Biochemist: The target is effector-associated constant component EACC1, from Streptomyces.

Its sequence is: MMPYRLAIAAPDHAGSRSLQQLAEWLRGDEQVGDHAEVDLVAAPIEEGDMGSAFDAVQVVVDEGFQLANLLLAVATWRRTTPVKPGVVIERNGVRVTVDTDDPEKIAQIAEALSDAS

The starting minibinder is: SERKLRQARRDALRYVEETRGDNELFIQPFLRLQQAKIDAVGSRRERRRLQRRLRRAERSLYRGLRQNIAKLTPVSLRQADERHAAEEAAAGS

This is the structural model for those sequences.
């Protein structure tokens, strides 16, 4: 079974500072940081010809249940900023956007990402 | 003023409590969906294995909720203090 490798970008309001803050937030979360590898990477999530494409936070988790803790942490991090930046999460070619605080929609995102093969 | 600062802090704590509620509204349906998937597994041995993993996941999710709230609370209070100070500076000049 391959681990869950996810890339998280914040293209609308992010600079590398926002992604650095997200990585720090995730590493400090016991349920994420103790069970996942969190790295700041320069690779773009979106396909394109932009050499200055958005930086991303890469997260590697071993189980789909850990994905739910990741999403709770990301959703809470969004609430630490006034603008609540939208994020794009990509796994295995499946891209989803978190731009809402609606917990039902966030649960649907968790299922979509865990089902991506 | 002191009264406006206290109100700003109360609003921040209400926002934190809304976040706690949203975390619970995420966790409960997520666990129900996972339970339904387990119930559909034909093997009794595999159902028991998955059930143990789900109990572990449940504990982890509720710990994550508590940590999210503990981390958000001081941030929200600090932001309320900063907004109030900025508003007083703008109004006082």
């Amino acid at each position: 079974m391959m681990p869950y490798r996810l890339a998280i970008a914040a293209p609308d309001h992010a600079g590398s500072r926002s992604l650095q803050q997200l990585a720090e937030w995730l590493r400090g979360d016991e349920q994420v940081g103790d069970h996942a590898e969190v790295d700041l990477v320069a690779a773009p999530i979106e396909e394109g010809d932009m050499g200055s494409a958005f930086d991303a936070v890469q997260v590697v988790v071993d189980e789909g249940f850990q994905l739910a803790n990741l999403l709770l942490a990301v959703a809470t991090w969004r609430r630490t900023t006034p603008v609540k930046p939208g994020v794009v999460i990509e796994r295995n070619g499946v891209r989803v956007t978190v731009d809402t605080d609606d917990p039902e929609k966030i649960a649907q995102i968790a299922e979509a990402l865990s089902d991506a093969s | 003023s002191e009264r406006k600062l206290r109100q700003a802090r109360r609003d921040a704590l209400r926002y934190v409590e809304e976040t706690r509620g949203d975390n619970e509204l995420f966790i409960q349906p997520f666990l129900r969906l996972q339970q339904a998937k387990i119930d559909a597994v034909g093997s009794r041995r595999e159902r028991r294995r998955l059930q143990r993993r789900l109990r572990r996941a449940e504990r982890s999710l509720y710990r994550g909720l508590r940590q999210n709230i503990a981390k958000l609370t001081p941030v929200s209070l600090r932001q309320a203090d900063e907004r109030h100070a900025a508003e007083e500076a703008a109004a006082g000049s």

Structural biologist: All the structures and binding changes here are computed predictions, not measurements.

Biochemist: How does the binder mutation Q34E fare?

Structural biologist: It performs about like its parent, the starting design, in silico. Gln34, in helix 1, rests against the target's Phe65, whereas Glu34 finds no steady partner. The binder's Leu33 and Leu54 also lose contacts, so this packing seems dispensable. The parent stays.

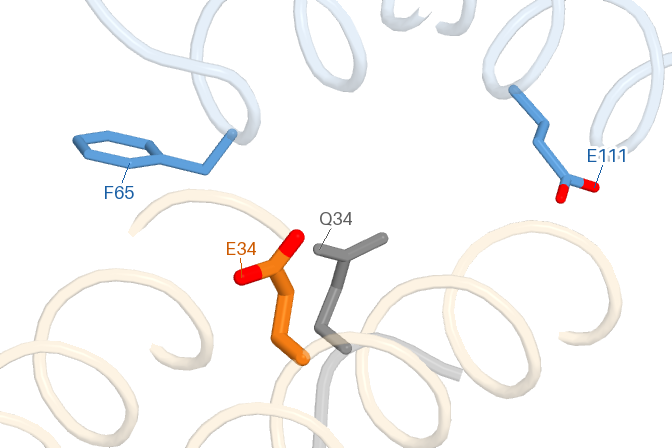
Q34E beside target Phe65 and Glu111, with the old side chain in gray, the new one in orange and target residues in blue. In every panel, a dashed line is a polar contact in that particular model; a bond that most other predictions lack is treated as absent in the text.

Biochemist: What about R53Y, in helix 2?

Structural biologist: That design underperforms badly in silico. Arg53 forms a salt bridge with target Glu63 and lies against Phe65. Tyrosine meets target Gln31, His35, Phe65 and Gln66, but cannot supply the charge, and the binder shifts. Accommodating the ring may disturb the wider fit.

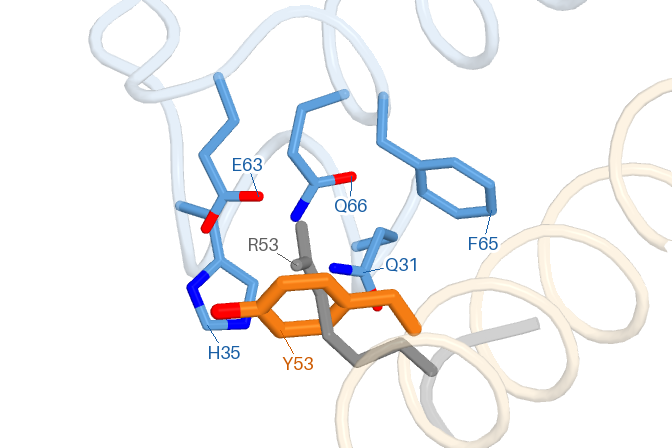
R53Y with target Gln31, His35, Glu63, Phe65 and Gln66, the old binder overlaid on the new pose.

Biochemist: And Y15Q, in helix 1?

Structural biologist: It underperforms the parent in silico. Tyr15 lies against the target's Arg79 and Lys84, while glutamine only grazes Arg79. An aromatic ring probably offers those long side chains a broader surface to rest on.

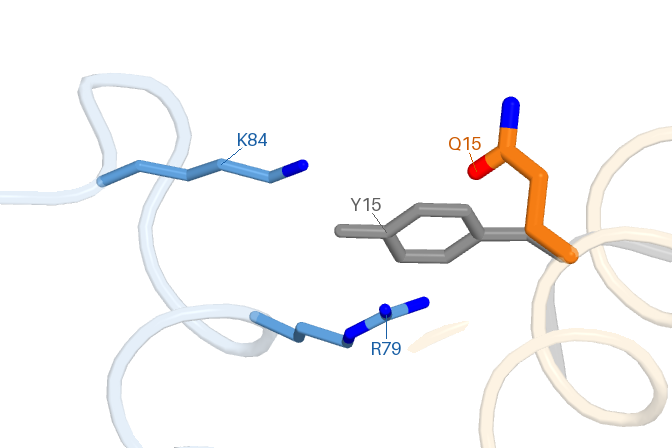
Y15Q near target Arg79 and Lys84.

Biochemist: What does reversing a charge with K71E do?

Structural biologist: The design comes out about level in silico and is not kept. Lys71, in helix 2, touches target Trp25 and hydrogen-bonds to its backbone. Glutamate retains the packing without the bond, suggesting that the bond is not essential.

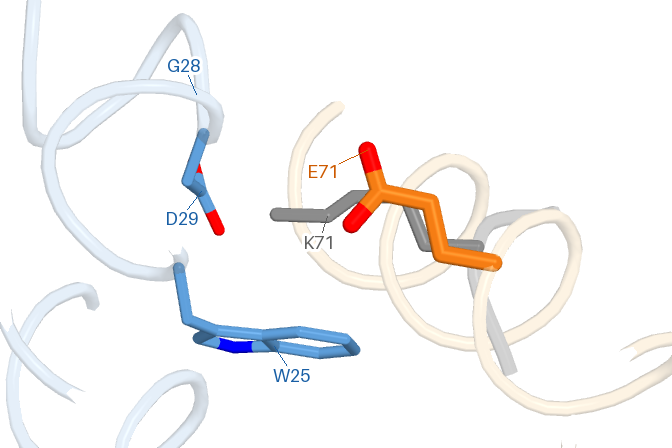
K71E with target Trp25, Gly28 and Asp29.

Biochemist: How do Y15D and D22R do together?

Structural biologist: In silico, the pair underperforms. Asp15 hardly reaches target Arg79, giving up the tyrosine's packing. Further along helix 1, Arg22 replaces Asp22's salt bridge to Arg79 with a nearby like charge, though it pairs with target Asp101. Either lost packing or repulsion could contribute.

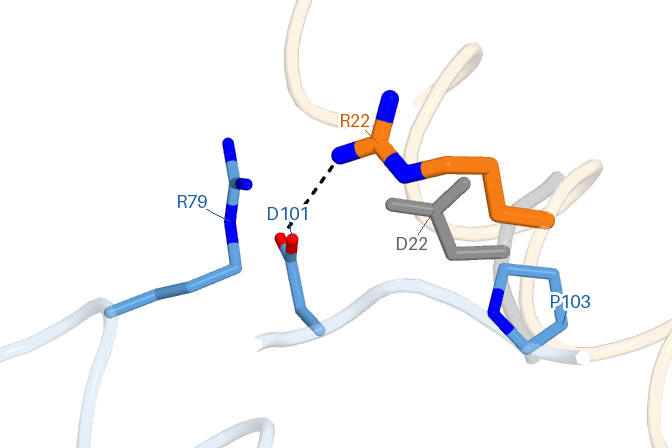
D22R among target Arg79, Asp101 and Pro103.

Biochemist: What happens with L72N?

Structural biologist: It underperforms by a wide margin in silico. The binder's Leu72, in helix 2, nestles against target Thr76, Arg79 and Thr80. With asparagine, no reliable placement of the binder emerges, so I can only infer that this patch needs a nonpolar partner.

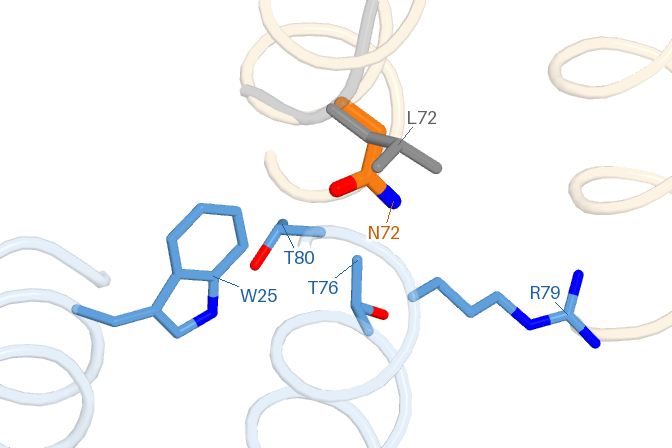
L72N overlaid on the parent's pose, with target Trp25, Thr76, Arg79 and Thr80.

Biochemist: And F30I combined with N68L?

Structural biologist: This design heavily underperforms in silico. In the parent, Phe30 covers target Phe65, Ala68 and Ala110, while Asn68 hydrogen-bonds to target Thr76 and the backbone of target Leu72. The variant docks differently, with Ile30 on target Leu22, Ala73 and Trp77, and Leu68 on target Ala68, Leu72 and Ala107. The ring and the amide may help set the orientation, but their effects cannot be separated.

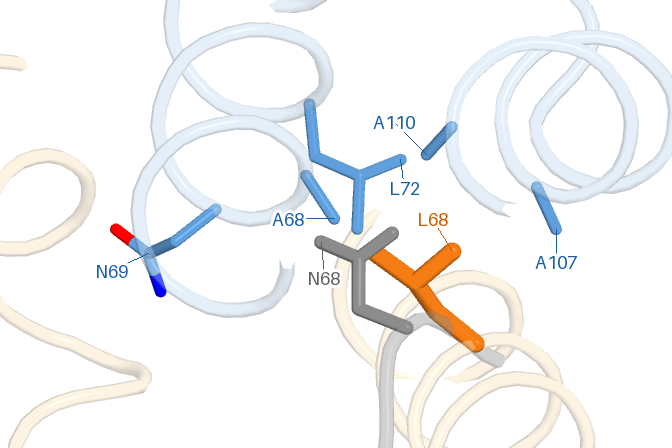
N68L with target Ala68, Leu72 and Ala107, the old binder superimposed on the new pose.

Biochemist: What comes of shortening a side chain with Q67N?

Structural biologist: Little changes in silico, and the parent stays. Gln67, in helix 2, hydrogen-bonds to the target backbone at Gly28 and Glu30. Asparagine merely brushes target Asp29, Glu30 and Gln31, so those bonds appear to add little.

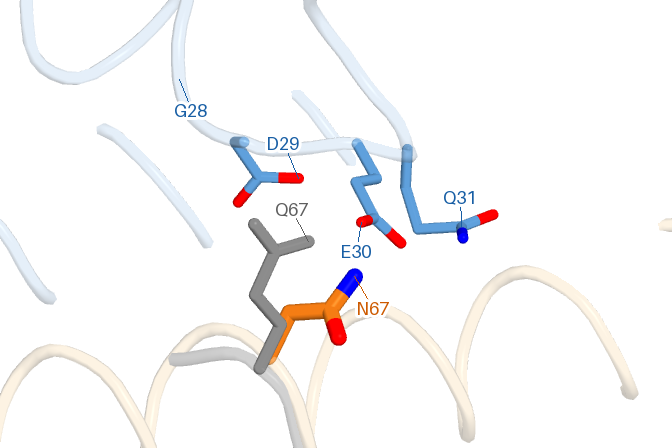
Q67N alongside target Gly28, Asp29, Glu30 and Gln31.

Biochemist: How about L25F, in helix 1?

Structural biologist: It underperforms in silico. Leu25 sits against target Pro103, and phenylalanine keeps that contact while also reaching Glu104. The contacts do not explain the decline.

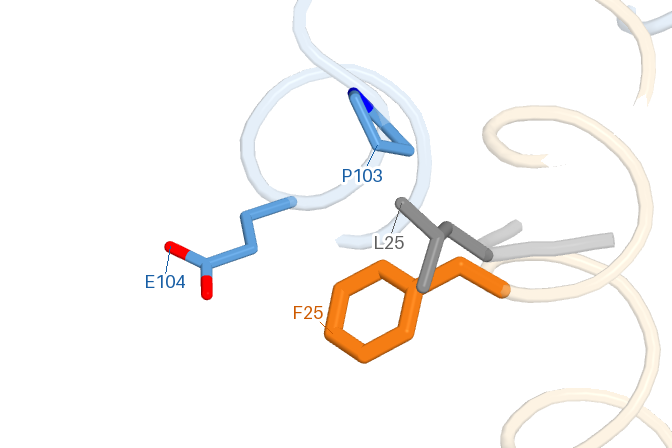
L25F next to target Pro103 and Glu104.

Biochemist: Back at position 67, what does Q67R give?

Structural biologist: A design that underperforms the parent in silico. Arginine trades glutamine's backbone hydrogen bonds for a salt bridge to target Glu30 and contact with Gln31. Asparagine loses the same bonds without harm, so arginine's bulk or charge is the likelier problem.

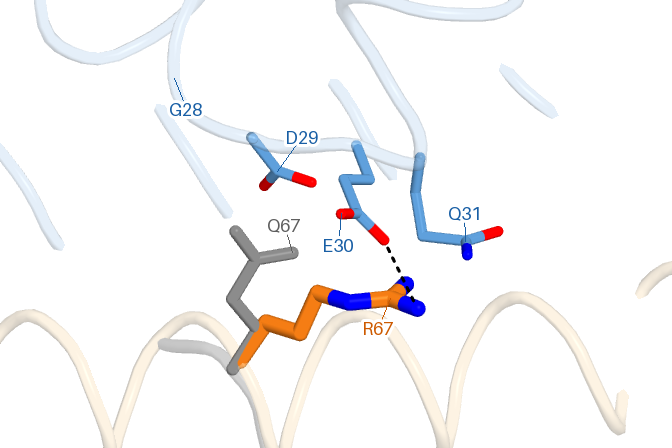
Q67R with target Gly28, Asp29, Glu30 and Gln31.

Biochemist: What about K71P with Q79E?

Structural biologist: Together they underperform severely in silico. The binder's Lys71 and Gln79 hydrogen-bond to the target backbone at Trp25 and Thr80, respectively, but the variant cannot be placed with confidence. Proline may distort helix 2, and glutamate's side chain cannot donate glutamine's hydrogen bond. Neither mutation is isolated here.

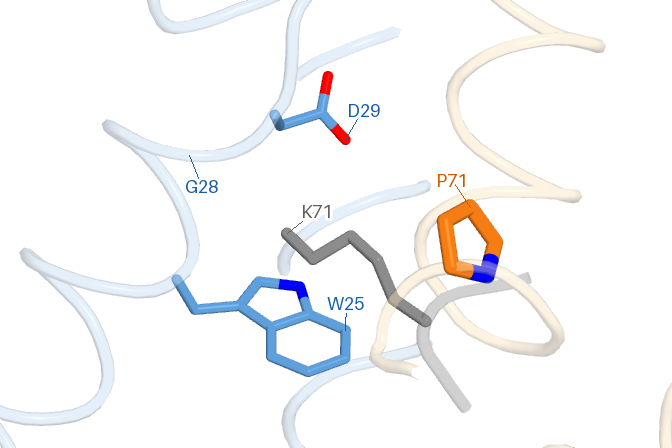
K71P superimposed on the parent's pose, near target Trp25, Gly28 and Asp29.

Biochemist: And R56H?

Structural biologist: It roughly ties in silico and is not carried forward. Arg56, in helix 2, only skims target Glu63, and histidine makes no lasting contact, which fits a peripheral position.

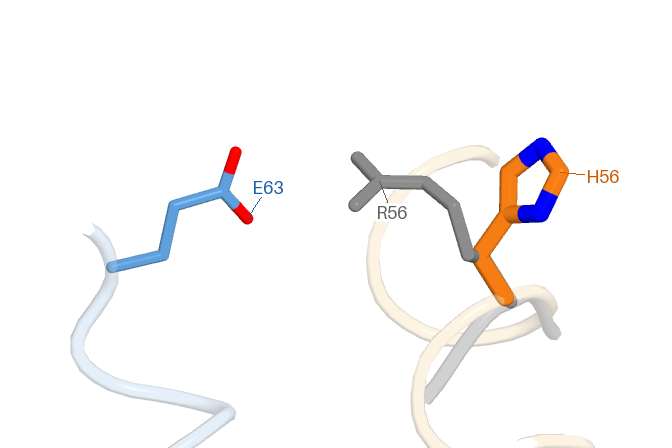
R56H near target Glu63.

Biochemist: How does P29S, in helix 1, turn out?

Structural biologist: It outperforms the parent in silico and takes its place. Pro29 has no steady target contact, whereas Ser29 touches target Glu104. The binder's Asn23 gains a hydrogen bond to target Thr76, and its Asp22 and Leu33 settle against target Arg79 and Ala107, respectively. Meanwhile, binder Ile27 and Asn68 lose contacts with target Leu72. Proline lacks the backbone hydrogen a regular helix uses, so replacing it may let helix 1 seat better.

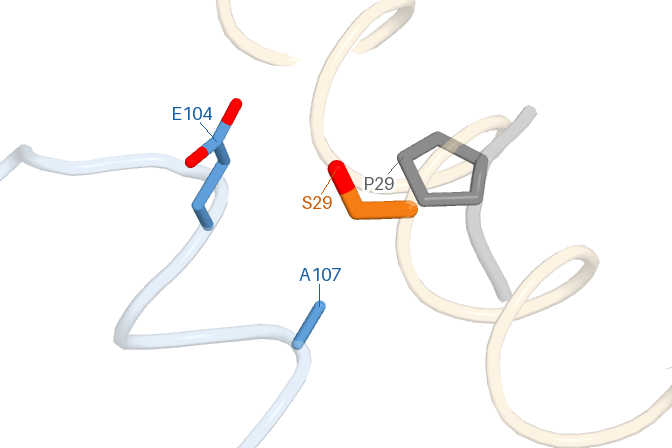
P29S beside target Glu104 and Ala107.

Biochemist: With Ser29 in place, what do R55D and S76A do?

Structural biologist: The pair outperforms in silico, giving a new parent. Neither helix 2 position steadily touches the target, before or after. Elsewhere, binder Gln34, Ser60 and Arg63 gain hydrogen bonds to target Glu111, Asn69 and Gln31, respectively. Binder Phe30 and Gln34 leave target Phe65, and Arg53 loses its salt bridge. The benefit looks indirect: aspartate may ease repulsion in an arginine-rich stretch, and alanine favors helices, but neither can be credited alone.

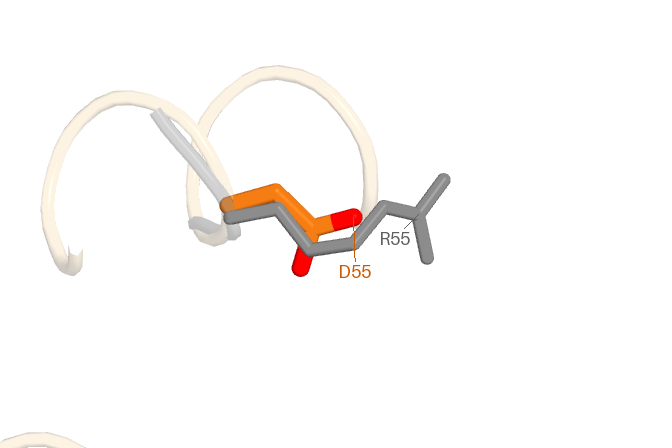
R55D, with no target residue close enough to be drawn.

Biochemist: What about E18V with L61H?

Structural biologist: They roughly match the parent in silico and are not kept. Binder position 18, in helix 1, only grazes target Arg79 either way. In helix 2, Leu61 rests on target Ala68 and Asn69, while histidine touches Gln66 and Ala68 and hydrogen-bonds to Asn69. That may offset the bonds lost by binder Ser60 and Arg63.

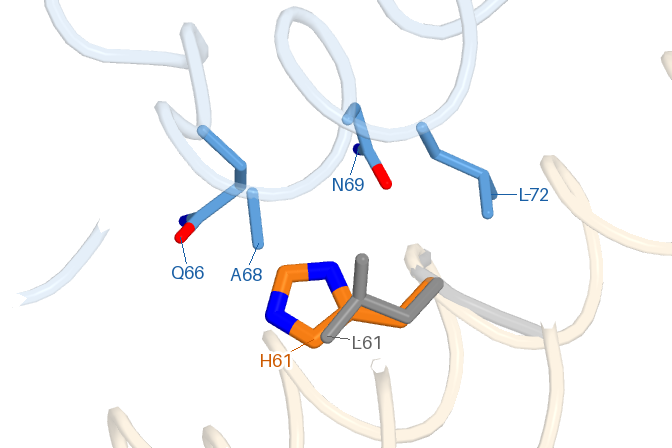
L61H among target Gln66, Ala68, Asn69 and Leu72.

Biochemist: How does K71L compare?

Structural biologist: In silico it underperforms. Leucine still lies against target Trp25 but loses lysine's hydrogen bond to its backbone. Glutamate does the same harmlessly in the starting design, so that loss alone is a poor explanation. The site may prefer a polar residue, or the cost may lie in the hydrogen bonds that binder Gln34 and Ser60 also give up.

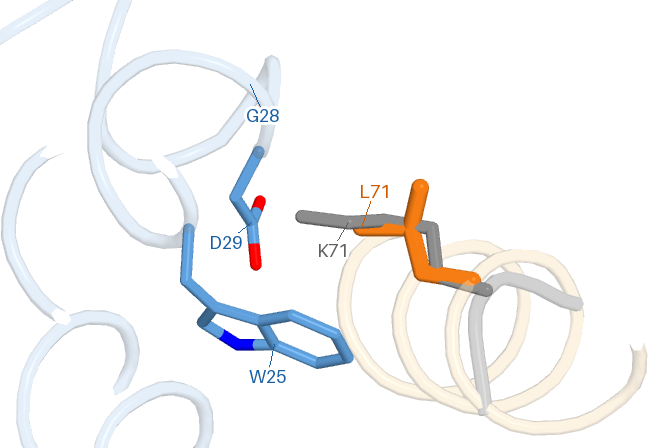
K71L beside target Trp25, Gly28 and Asp29.

Biochemist: And F26I with K37R, both in helix 1?

Structural biologist: That combination underperforms in silico. Phe26 fills a hydrophobic site lined by target Ala68, Leu71, Leu72, Pro103, Ile106, Ala107 and Ala110. The smaller isoleucine no longer reaches Ala68, Leu71 or Ala110. Arg37 preserves Lys37's salt bridges to target Glu111 and Asp115, so I suspect the missing ring, although the mutations are not tested separately.

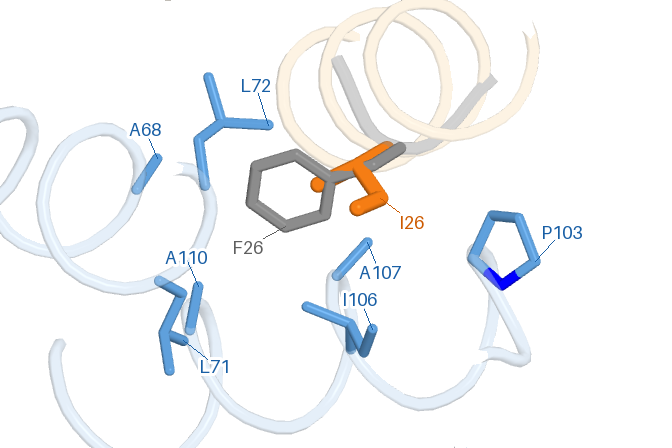
F26I with target Ala68, Leu71, Leu72, Pro103, Ile106, Ala107 and Ala110.

Biochemist: What is the effect of D22S?

Structural biologist: The design underperforms its parent in silico. Asp22 touches target Pro103 and forms a salt bridge with Arg79, whereas serine hydrogen-bonds to the backbone of target Asp101. The binder's Phe26 also loses some packing. Like the design containing D22R, this suggests that a negative charge belongs opposite Arg79.

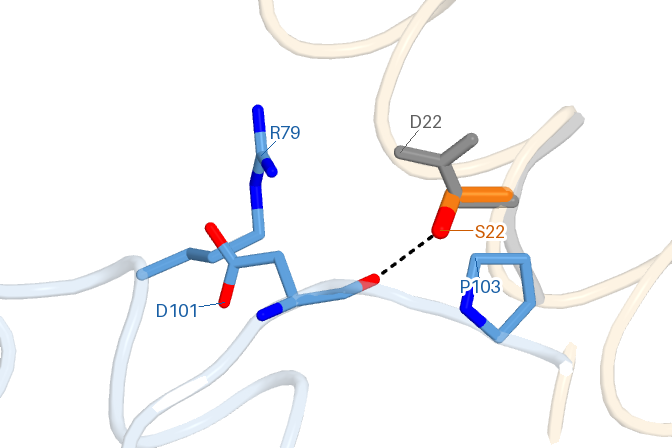
D22S near target Arg79, Asp101 and Pro103.

Biochemist: Which design is best overall?

Structural biologist: The one carrying P29S, R55D and S76A. It far outperforms the starting design in silico, and its interface is predicted with confidence.

Its sequence is: SERKLRQARRDALRYVEETRGDNELFIQSFLRLQQAKIDAVGSRRERRRLQRRLDRAERSLYRGLRQNIAKLTPVALRQADERHAAEEAAAGS

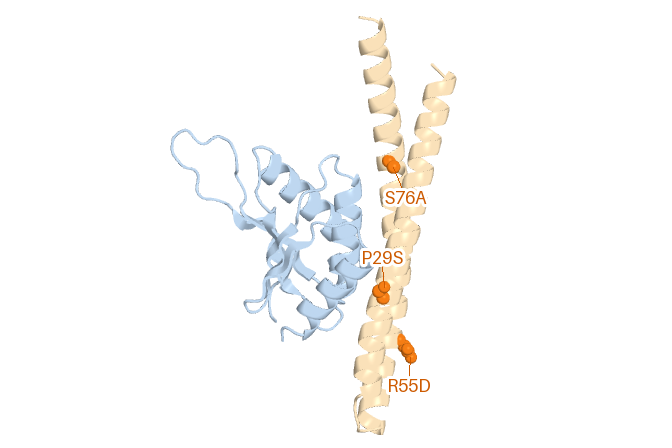
The whole final complex, with the target in pale blue, the binder in pale orange and the side chains changed by P29S, R55D and S76A as orange spheres.

Biochemist: So what does this target want from a binder?

Structural biologist: On helix 1, the predictions favor a large aromatic residue at 26 for the hydrophobic site around target Leu72 and Ile106, plus an aromatic at 15 and an acid at 22 to engage target Arg79. They prefer serine to proline at 29. The best design also keeps Phe30 against target Ala68 and Ala110, and a positive charge at 37 facing target Glu111 and Asp115.

On helix 2, they favor leucine at 72 against target Thr76 and Arg79, and a long, charged side chain at 71 beside target Trp25. Asn68, which ends up hydrogen-bonded to target Trp25 and Asp29, looks worth keeping, as does the pair of Asp55 and Ala76 outside the interface.

They disfavor tyrosine at 53, phenylalanine at 25, arginine at 67, asparagine at 72, and leucine or probably proline at 71. A new contact is no guarantee of better predicted binding here, and the favored changes appear to improve how the helices sit while leaving the main anchoring side chains in place.